Mutations in an antibody Fv against a DUF771 domain-containing protein

Target, a DUF771 domain-containing protein from Sporolactobacillus: MEQDKTFWNFKDLEQHTGYKYLWLTRNILFRPEWRKKLDADNGGPVFYPRRPGQRWKFIAEPMEQFLKDNFKDLFREAG

Starting Fv, with the heavy chain (HC) and light chain (LC) each numbered sequentially: VH: EVKLLESGGGLVKPGGSLKLSCTASGITFSDDWMSWVRQIPEKRLEWVASISKSGDTKYPDSVAGRFTISRDNVRNILYLQMSSLRSEDTALYYCARNSALAYWGQGTLVTVSS VL: DIVMTQAAFSNPVTLGTSASISCRSTKSDPKYSIGEYLYWYLQKPGQSPQLLIYQLILRVSGVPNRFSSSGSGTDFTLRISRVEAEDVGVYYCAQDDGEQFTFGGGTKLEIK

Here is the predicted structure of the unmutated complex.
């Protein structure tokens, strides 16, 4: 089931992580230290919307690998 | 700079028809959603039609069956064919570009009155 | 169907202070991330609407960072810090649920 998509939309990311749009954008996607690694402009798996009408798009396999590899650091500030 | 210019508004009697046009300068429509949004003076905005780059259309129930959106990607013209017009269709009609409605024209006024 | 609810007027604010404009969406079974399809528009007097914020948090190029937006569940807020006279107008929230594009009723920002 996980292998039937090459690209995720944002809803797919929410489903795979269990977190919602504001949390993921605030705590992962727009953190500068993570964005350096995630941005497709730097070779990462995330296509960031830069203008209205552009959608979030994720290359599924490397995005999943990033989450697994960085799990402890991504969630270090849990309460 | 993107400019959208609506035209074709005017006075029409109930039951009548009117065709609105929207032209763009500076860019082409072909890569983007196009929409019509109307505004009754000092009232809320109401989306009335959208068309995708491939020609897929969407309408709210309030105008479905009476309004038809179409586009000419060669000439960069968006159209709204309005039929069976009613007094409640009186509004300023805006052309808007982008799936987020990011660019708006200045509107063309449609008045439906006896 | 989605209904977007806004108060017709904000509490009047003094120039240079902060304003908050609230928007509430009815919840139906959306196919998409609700935040990703939430938008804010400003209509200044005598002008057409202009997009300020898309996808809940992203400012359109040229919109100053004193405009910010956040939300939780179905409740969304546009915050304007250091309100200026040019910020006067009606603010609309909107949502695209894949079937319809729905605007809130608009909130008029008043300055004291």
């Amino acid at each position: 089931m996980e292998q039937d998509k090459t690209f995720w939309n944002f809803k797919d990311l929410e489903q795979h992580t269990g977190y919602k749009y504001l949390w993921l954008t605030r705590n992962i996607l727009f953190r500068p230290e993570w964005r350096k690694k995630l941005d497709a402009d730097n070779g990462g798996p995330v296509f960031y919307p830069r203008r209205p009408g552009q959608r979030w798009k994720f290359i599924a396999e490397p995005m999943e690998q990033f989450l697994k590899d960085n799990f402890k650091d991504l969630f270090r500030e849990a309460g | 700079e993107v400019k959208l210019l609506e035209s074709g508004g005017g006075l029409v009697k109930p039951g009548g028809s009117l065709k609105l046009s929207c032209t763009a300068s500076g860019i082409t429509f072909s890569d983007d959603w196009m929409s019509w949004v109307r505004q009754i003076p000092e009232k809320r905005l109401e989306w009335v039609a959208s068309i995708s780059k491939s020609g897929d259309t969407k309408y709210p129930d309030s105008v479905a069956g009476r309004f038809t959106i179409s586009r000419d990607n060669v000439r960069n013209i968006l159209y709204l064919q309005m039929s069976s017009l009613r007094s409640e269709d009186t509004a300023l009609y805006y052309c808007a570009r982008n799936s987020a409605l990011a660019y708006w024209g200045q509107g063309t006024l449609v008045t439906v009155s006896s | 169907d989605i209904v977007m609810t806004q108060a017709a007027f904000s509490n009047p604010v003094t120039l240079g202070t902060s304003a908050s404009i609230s928007c509430r969406s009815t919840k139906s079974d959306p196919k998409y991330s609700i935040g990703e399809y939430l938008y804010w528009y400003l209509q200044k007097p005598g002008q057409s609407p202009q997009l300020l914020i898309y996808q809940l948090i992203l400012r359109v190029s040229g919109v100053p960072n004193r405009f910010s937006s956040s939300g939780s569940g179905t409740d969304f807020t546009l915050r304007i810090s250091r309100v200026e006279a040019e910020d006067v107008g009606v603010y609309y929230c909107a949502q695209d649920d894949g079937e319809q594009f729905t605007f809130g009723g608009g909130t008029k920002l008043e300055i004291k």

All structures and binding effects here are model predictions, and experiments might show something different.

Design 1. LC Asp97→Asn gives a higher predicted affinity than the starting Fv. Neither side chain at this CDR-L3 position makes a stable contact with the target, so the contacts do not explain the gain. The mutation is kept in the parent sequence, the best design so far, on which the next is built.

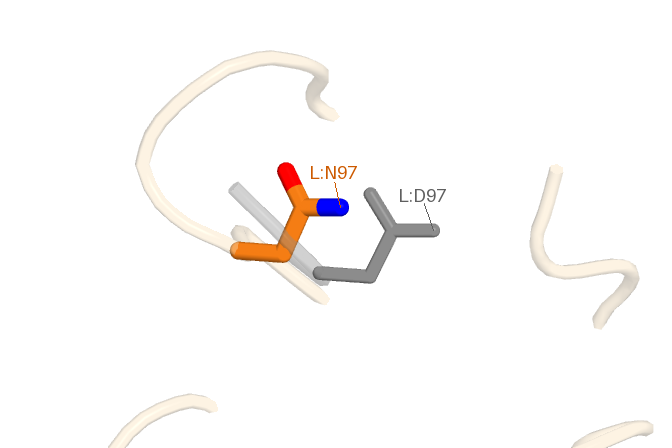
LC Asp97→Asn, with the old side chain in gray and the new in orange; target residues, blue when shown, are too distant to appear. Each close-up shows one of several predicted models, with close polar atoms joined by dashes; a bond that most other predictions lack is treated as absent in the text.

Design 2. With LC Tyr37→Lys, computed binding goes down, and the parent sequence is retained. The CDR-L1 tyrosine rests against target Arg55, whereas lysine brings a positive charge close to that arginine. Repulsion and the loss of ring packing probably outweigh a new hydrogen bond between the LC Pro30 backbone and target Lys11.

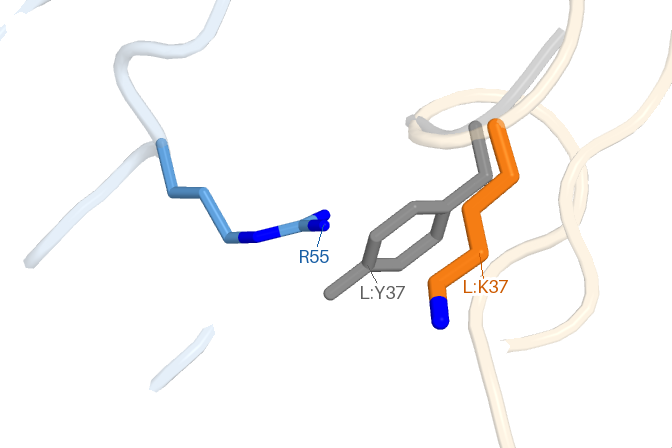
LC Tyr37→Lys beside target Arg55.

Design 3. HC Ala100→Gly lowers predicted affinity and is not kept. Both residues, in CDR-H3, only graze target Pro52 and Gly53, so the contacts offer no clear cause. Glycine may leave the loop more flexible.

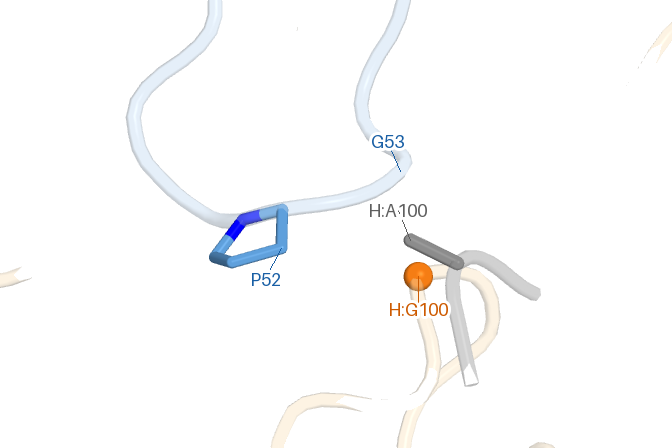
HC Ala100→Gly with target Pro52 and Gly53.

Design 4. HC Asn98→Asp sends computed binding sharply down and is discarded. In the parent sequence, this CDR-H3 asparagine lies against target Pro52 and hydrogen-bonds to its backbone. Aspartate gives up both contacts and bonds to the backbone of target Gly53 instead. The two side chains are similar in size, but a charged carboxylate cannot donate a hydrogen bond to a backbone carbonyl, which may account for the loss.

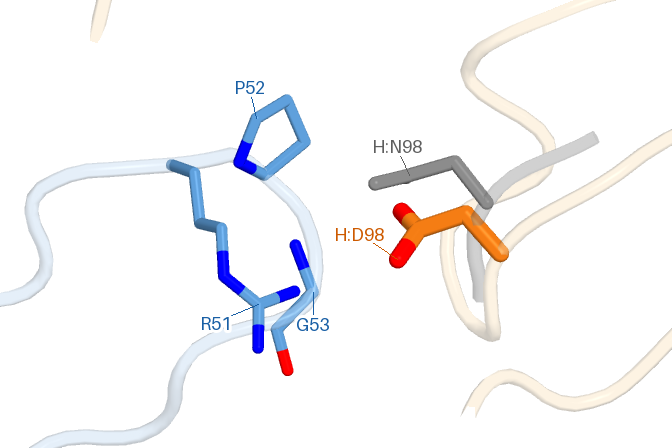
HC Asn98→Asp near target Arg51, Pro52 and Gly53.

Design 5. For HC Asp31→Val + HC Ala100→Thr, predicted affinity is lower, and neither mutation is kept. HC position 31, in CDR-H1, has no lasting target contact before or after. The threonine brushes target Arg55 as well as Pro52 and Gly53, while LC Gln55 loses a hydrogen bond to the backbone of target Gln54. A branched side chain may fit poorly here, but the two mutations cannot be separated.

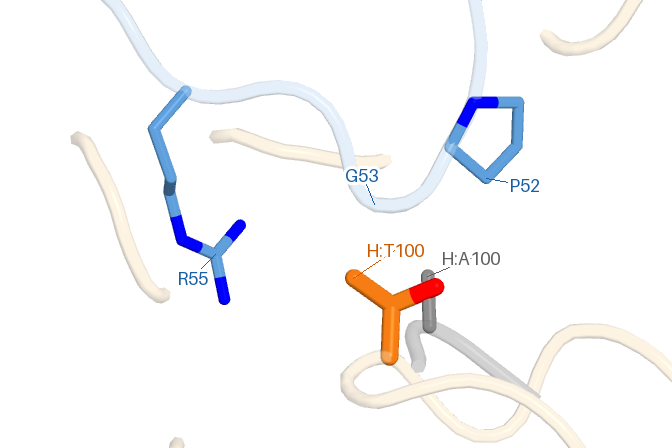
HC Ala100→Thr with target Pro52, Gly53 and Arg55.

Design 6. HC Asn98→His makes predicted affinity much lower, so asparagine stays. Histidine preserves both the packing against target Pro52 and the hydrogen bond to its backbone, leaving the drop unexplained by the contacts. The larger, more rigid ring may make the same interactions with poorer geometry.

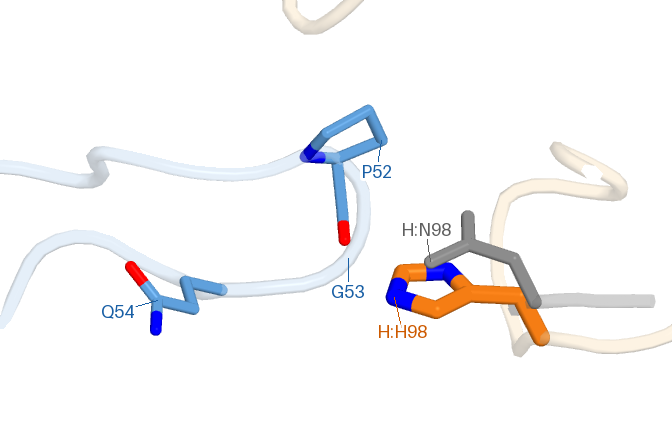
HC Asn98→His alongside target Pro52, Gly53 and Gln54.

Design 7. With LC Lys31→Asn + LC Ile34→Asp, computed binding goes up, and both CDR-L1 mutations enter the parent sequence. LC position 31 remains in marginal contact with target Lys11, and the new aspartate just reaches target Tyr21. Nearby, LC Glu36 leaves target Trp56 for Phe10. Removing a positive charge and adding a negative one plausibly suits this lysine- and arginine-rich surface, although neither mutation can be credited alone.

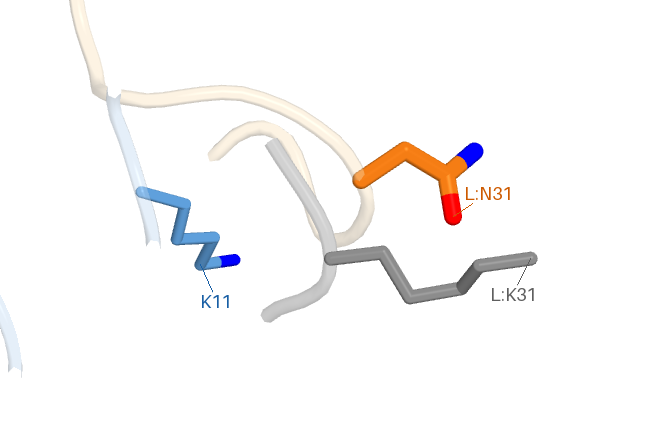
LC Lys31→Asn near target Lys11.

Design 8. LC Leu56→Val brings a large fall in predicted affinity and is rejected. The CDR-L2 leucine sits against Tyr21 and Leu22 on a target helix, which the shorter valine scarcely reaches. This patch appears to need length as well as hydrophobicity, and an added hydrogen bond from LC Gln55 to the backbone of target Gln54 does not compensate.

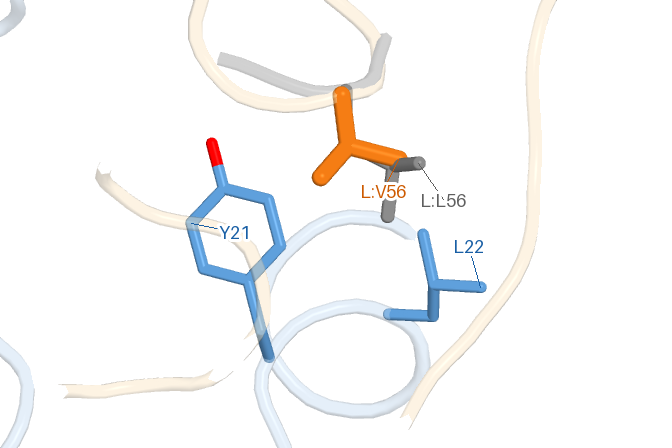
LC Leu56→Val with target Tyr21 and Leu22.

Design 9. After LC Tyr32→Asn, computed binding goes down, and the parent sequence stands. The CDR-L1 tyrosine lightly contacts target Lys11 and Arg55, whereas asparagine reaches only Lys11. LC Glu36 gains packing against target Trp56. The aromatic ring may be useful near the arginine, though the contact it makes here is faint.

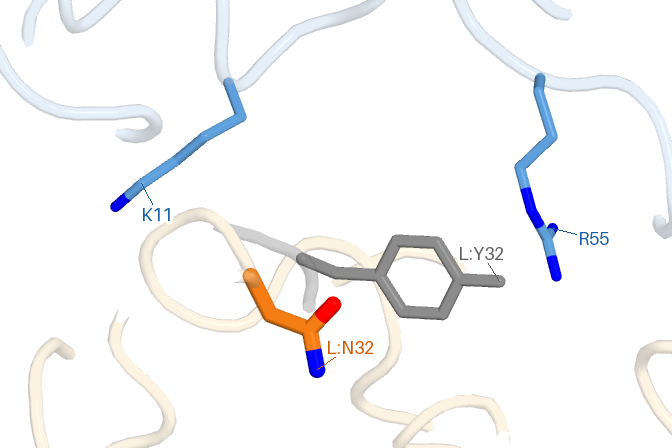
LC Tyr32→Asn with target Lys11 and Arg55.

Design 10. LC Tyr54→Asp + LC Gln55→Asn has lower predicted affinity and is not carried forward. The framework tyrosine packs against target Arg51 and Pro52 and hydrogen-bonds to the backbone of Arg50 and Arg51. Aspartate trades these contacts for a salt bridge to target Arg55 and a bond to the Gly53 backbone. In CDR-L2, the asparagine loses glutamine's packing against target Pro49 but adds hydrogen bonds to Tyr21, Arg55 and the Gln54 backbone. The new polar contacts apparently do not repay the lost packing.

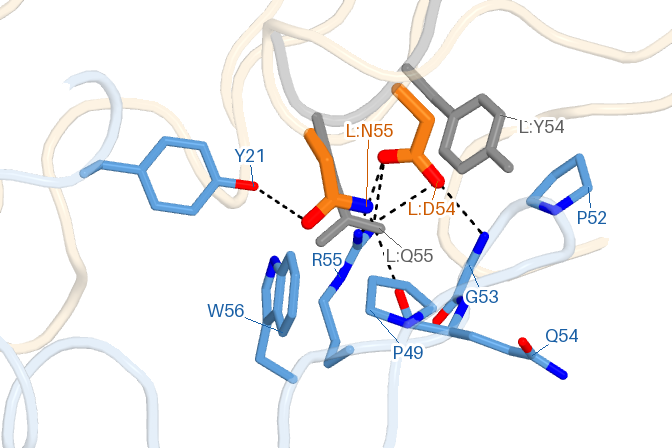
LC Tyr54→Asp + LC Gln55→Asn among target residues including Tyr21, Pro49, Pro52 and Arg55.

Design 11. With LC Ser33→Arg + LC Tyr54→Ala, computed binding goes down steeply, and both are dropped. In CDR-L1, a serine hydrogen-bonded to target Glu14 becomes an arginine close to the like-charged target Lys11. Alanine retains only the Pro52 contact of the tyrosine, and HC Asn98 stops packing against that target proline. Repulsion and removal of the ring could each contribute, despite a new salt bridge between HC Asp32 and target Arg51.

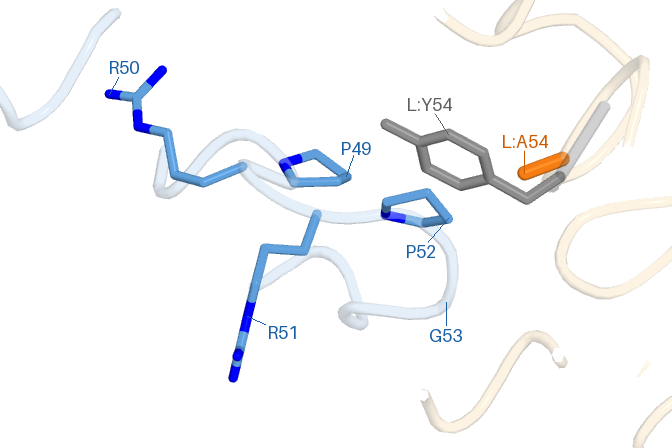
LC Tyr54→Ala beside the target loop from Pro49 to Gly53.

Design 12. HC Asn98→Leu + LC Pro30→Glu yields a much lower predicted affinity, leaving the parent sequence unchanged. Leucine still lies against target Pro52, but its side chain cannot form the hydrogen bond, and LC Tyr54 loses its bond to the backbone of target Arg51. LC position 30, in CDR-L1, only skims target Lys11 in either form. The result resembles the other replacements of HC Asn98, although losing the LC proline may also matter.

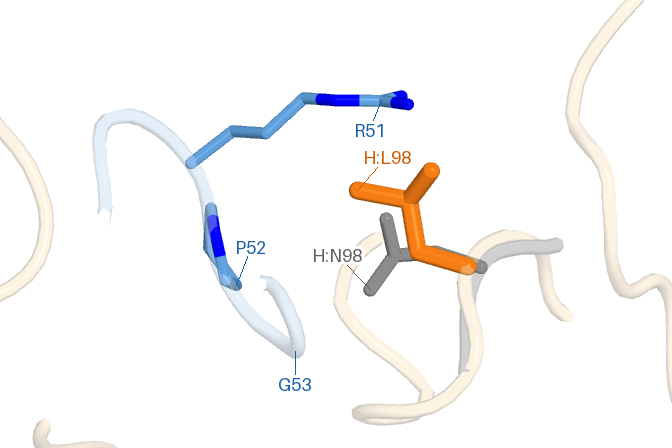
HC Asn98→Leu with target Arg51, Pro52 and Gly53.

Design 13. For LC Tyr32→Glu + LC Glu36→Gly, computed binding goes far down, and the pair is discarded. LC Glu36 rests against target Phe10 and Tyr21, and glycine has no side chain to take its place. The new LC Glu32 exchanges light contacts with target Lys11 and Arg55 for one with Tyr21. Contacts with target Arg50 and Pro52 are also lost elsewhere, suggesting a disturbance that spreads beyond CDR-L1.

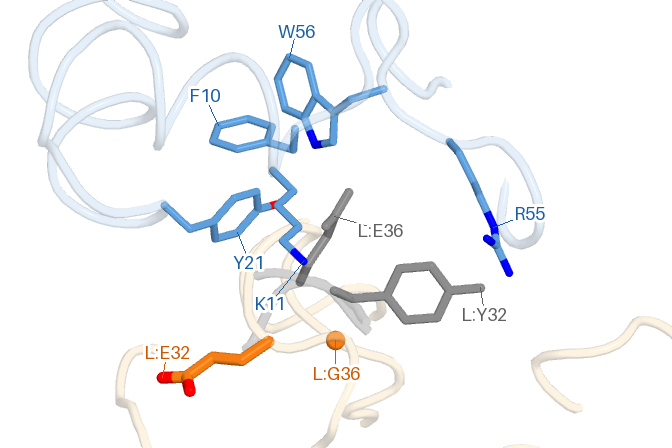
LC Tyr32→Glu + LC Glu36→Gly with target Phe10, Lys11, Tyr21, Arg55 and Trp56.

Design 14. HC Ser99→Asn + LC Tyr54→Met lowers predicted affinity and is not adopted. The CDR-H3 asparagine turns a glancing contact with target Gly53 into packing and a hydrogen bond to its backbone. Methionine lies along target Arg50, Arg51 and Pro52 but lacks the tyrosine's hydrogen bonds, and HC Ala100 loses its packing against Pro52. Nonpolar contact alone may be insufficient at LC position 54, though either mutation could be responsible.

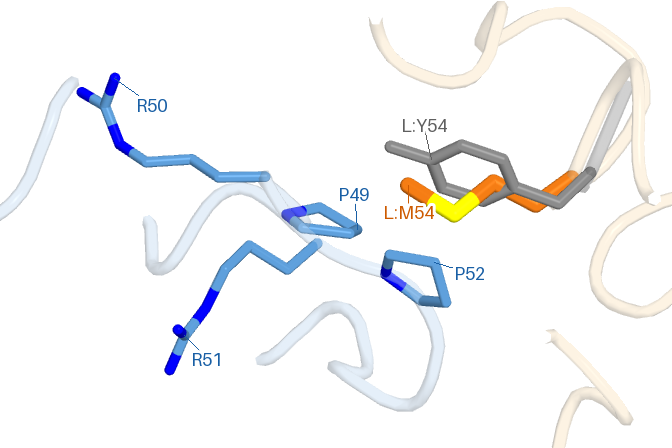
LC Tyr54→Met beside target Pro49, Arg50, Arg51 and Pro52.

Design 15. With LC Asn31→Asp, predicted affinity is lower, so asparagine is retained. Both residues make only slight contact with target Lys11, and the contacts do not reveal a cause. No salt bridge forms, so a nearby lysine is not in itself enough to favor an acidic residue.

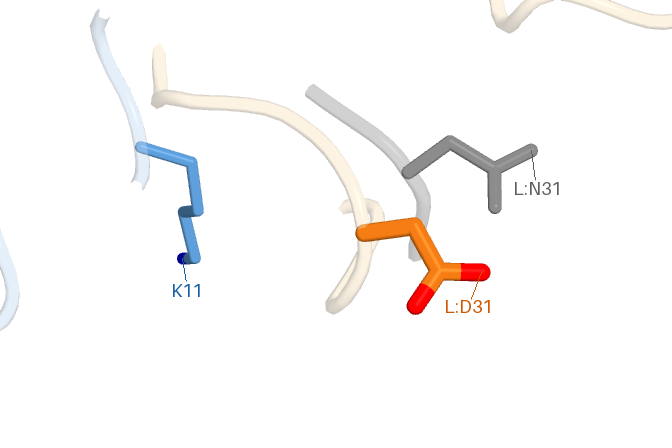
LC Asn31→Asp near target Lys11.

Design 16. LC Gly35→Asn + LC Leu56→Glu takes computed binding down by a large margin, and neither is kept. Glutamate loses the leucine's packing against target Tyr21 and Leu22. The CDR-L1 asparagine settles against Tyr21, while LC Glu36 moves from target Phe10 and Tyr21 to Trp56. Lost hydrophobic contact is a likely cause, as with valine, but replacing the glycine may add to the cost.

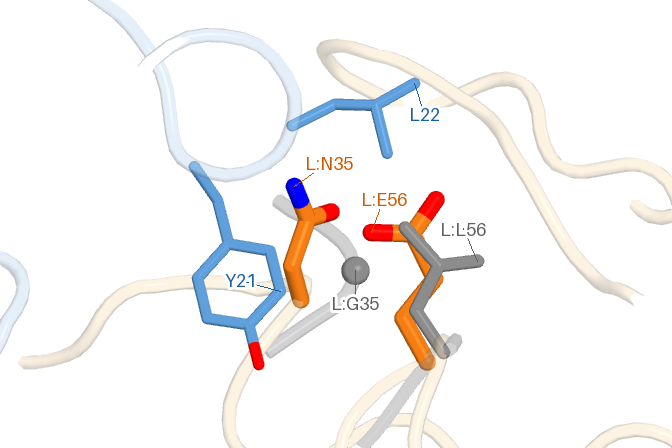
LC Gly35→Asn + LC Leu56→Glu with target Tyr21 and Leu22.

Design 17. With LC Ser33→Gly, predicted affinity is higher, and the mutation joins the parent sequence. Glycine gives up the serine's hydrogen bond to target Glu14 and makes only light contacts itself. However, the LC Asp34 backbone now bonds to Glu14, Asp34 packs against target Lys20, and LC Tyr32 against target Arg55. Glycine may let CDR-L1 settle more favorably, offsetting contacts lost elsewhere with target Phe10, Pro49 and Arg50.

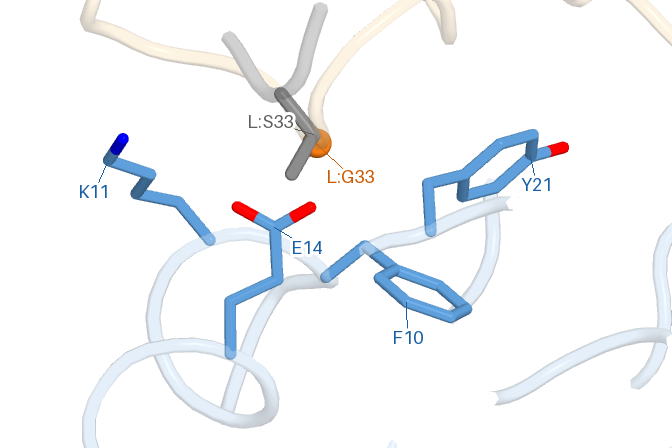
LC Ser33→Gly with target Phe10, Lys11, Glu14 and Tyr21.

Design 18. LC Gln55→Asp drives computed binding sharply down and is rejected. The residue's backbone still hydrogen-bonds to target Tyr21, but its bond to the backbone of target Gln54 disappears. So do the contacts just gained by LC Tyr32 and LC Asp34, suggesting that a shorter, charged side chain here also unsettles CDR-L1.

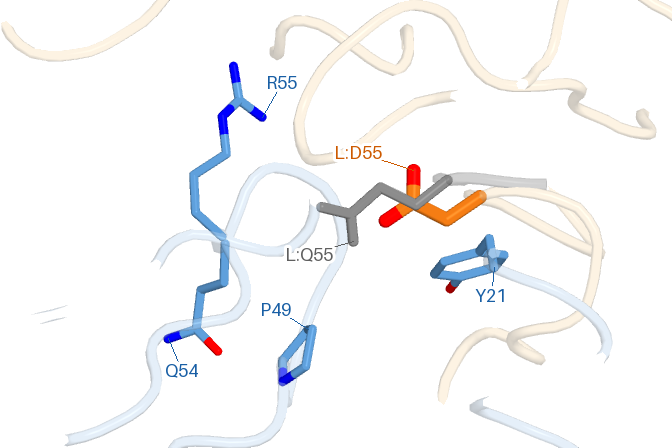
LC Gln55→Asp with target Tyr21, Pro49, Gln54 and Arg55.

The best overall is design 17, which carries LC Lys31→Asn + LC Ser33→Gly + LC Ile34→Asp + LC Asp97→Asn. Its predicted affinity is much higher than that of the starting Fv, and its interface is modelled with confidence.

Final sequence: VH: EVKLLESGGGLVKPGGSLKLSCTASGITFSDDWMSWVRQIPEKRLEWVASISKSGDTKYPDSVAGRFTISRDNVRNILYLQMSSLRSEDTALYYCARNSALAYWGQGTLVTVSS VL: DIVMTQAAFSNPVTLGTSASISCRSTKSDPNYGDGEYLYWYLQKPGQSPQLLIYQLILRVSGVPNRFSSSGSGTDFTLRISRVEAEDVGVYYCAQDNGEQFTFGGGTKLEIK

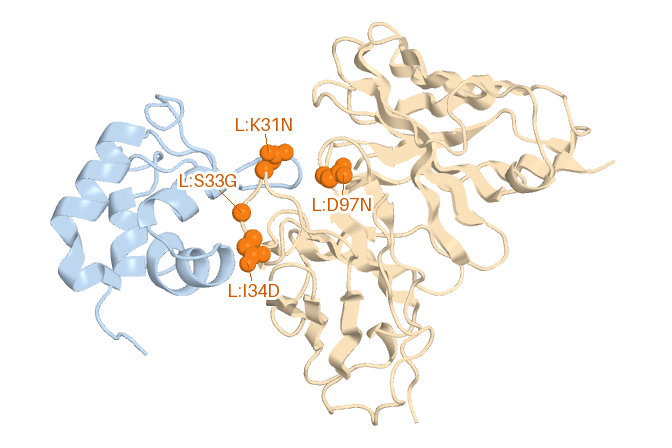
The final complex, with the target in pale blue, the Fv in pale orange and side chains that differ from the start as orange spheres.

The predictions favor a binder that holds both the target loop around Pro52 and the helical patch around Tyr21. At the loop, they favor a compact, neutral hydrogen-bond donor, asparagine, at HC 98, with alanine at HC 100 and glutamine at LC 55. Tyrosine at LC 54 supplies both packing and hydrogen bonding, although it is only replaced alongside other mutations. The helical patch favors a hydrophobic side chain with the reach of leucine at LC 56. LC Ile57 and LC Leu58, both untested, extend this contact to target Phe30.

In CDR-L1, the predictions favor asparagine at LC 31, tyrosine at LC 32 and glycine at LC 33, and in CDR-L3, asparagine at LC 97. Acidic residues meet the target's positive charges at particular places in the final model: LC Asp34 pairs with target Lys20, and LC Glu36 and LC Asp96 with target Arg55. Negative charge is no general remedy, however, since aspartate at HC 98, LC 31 or LC 55 lowers predicted affinity. The predictions also argue against placing positive charge beside target Arg55, and possibly Lys11, and against trading close packing for additional polar contacts.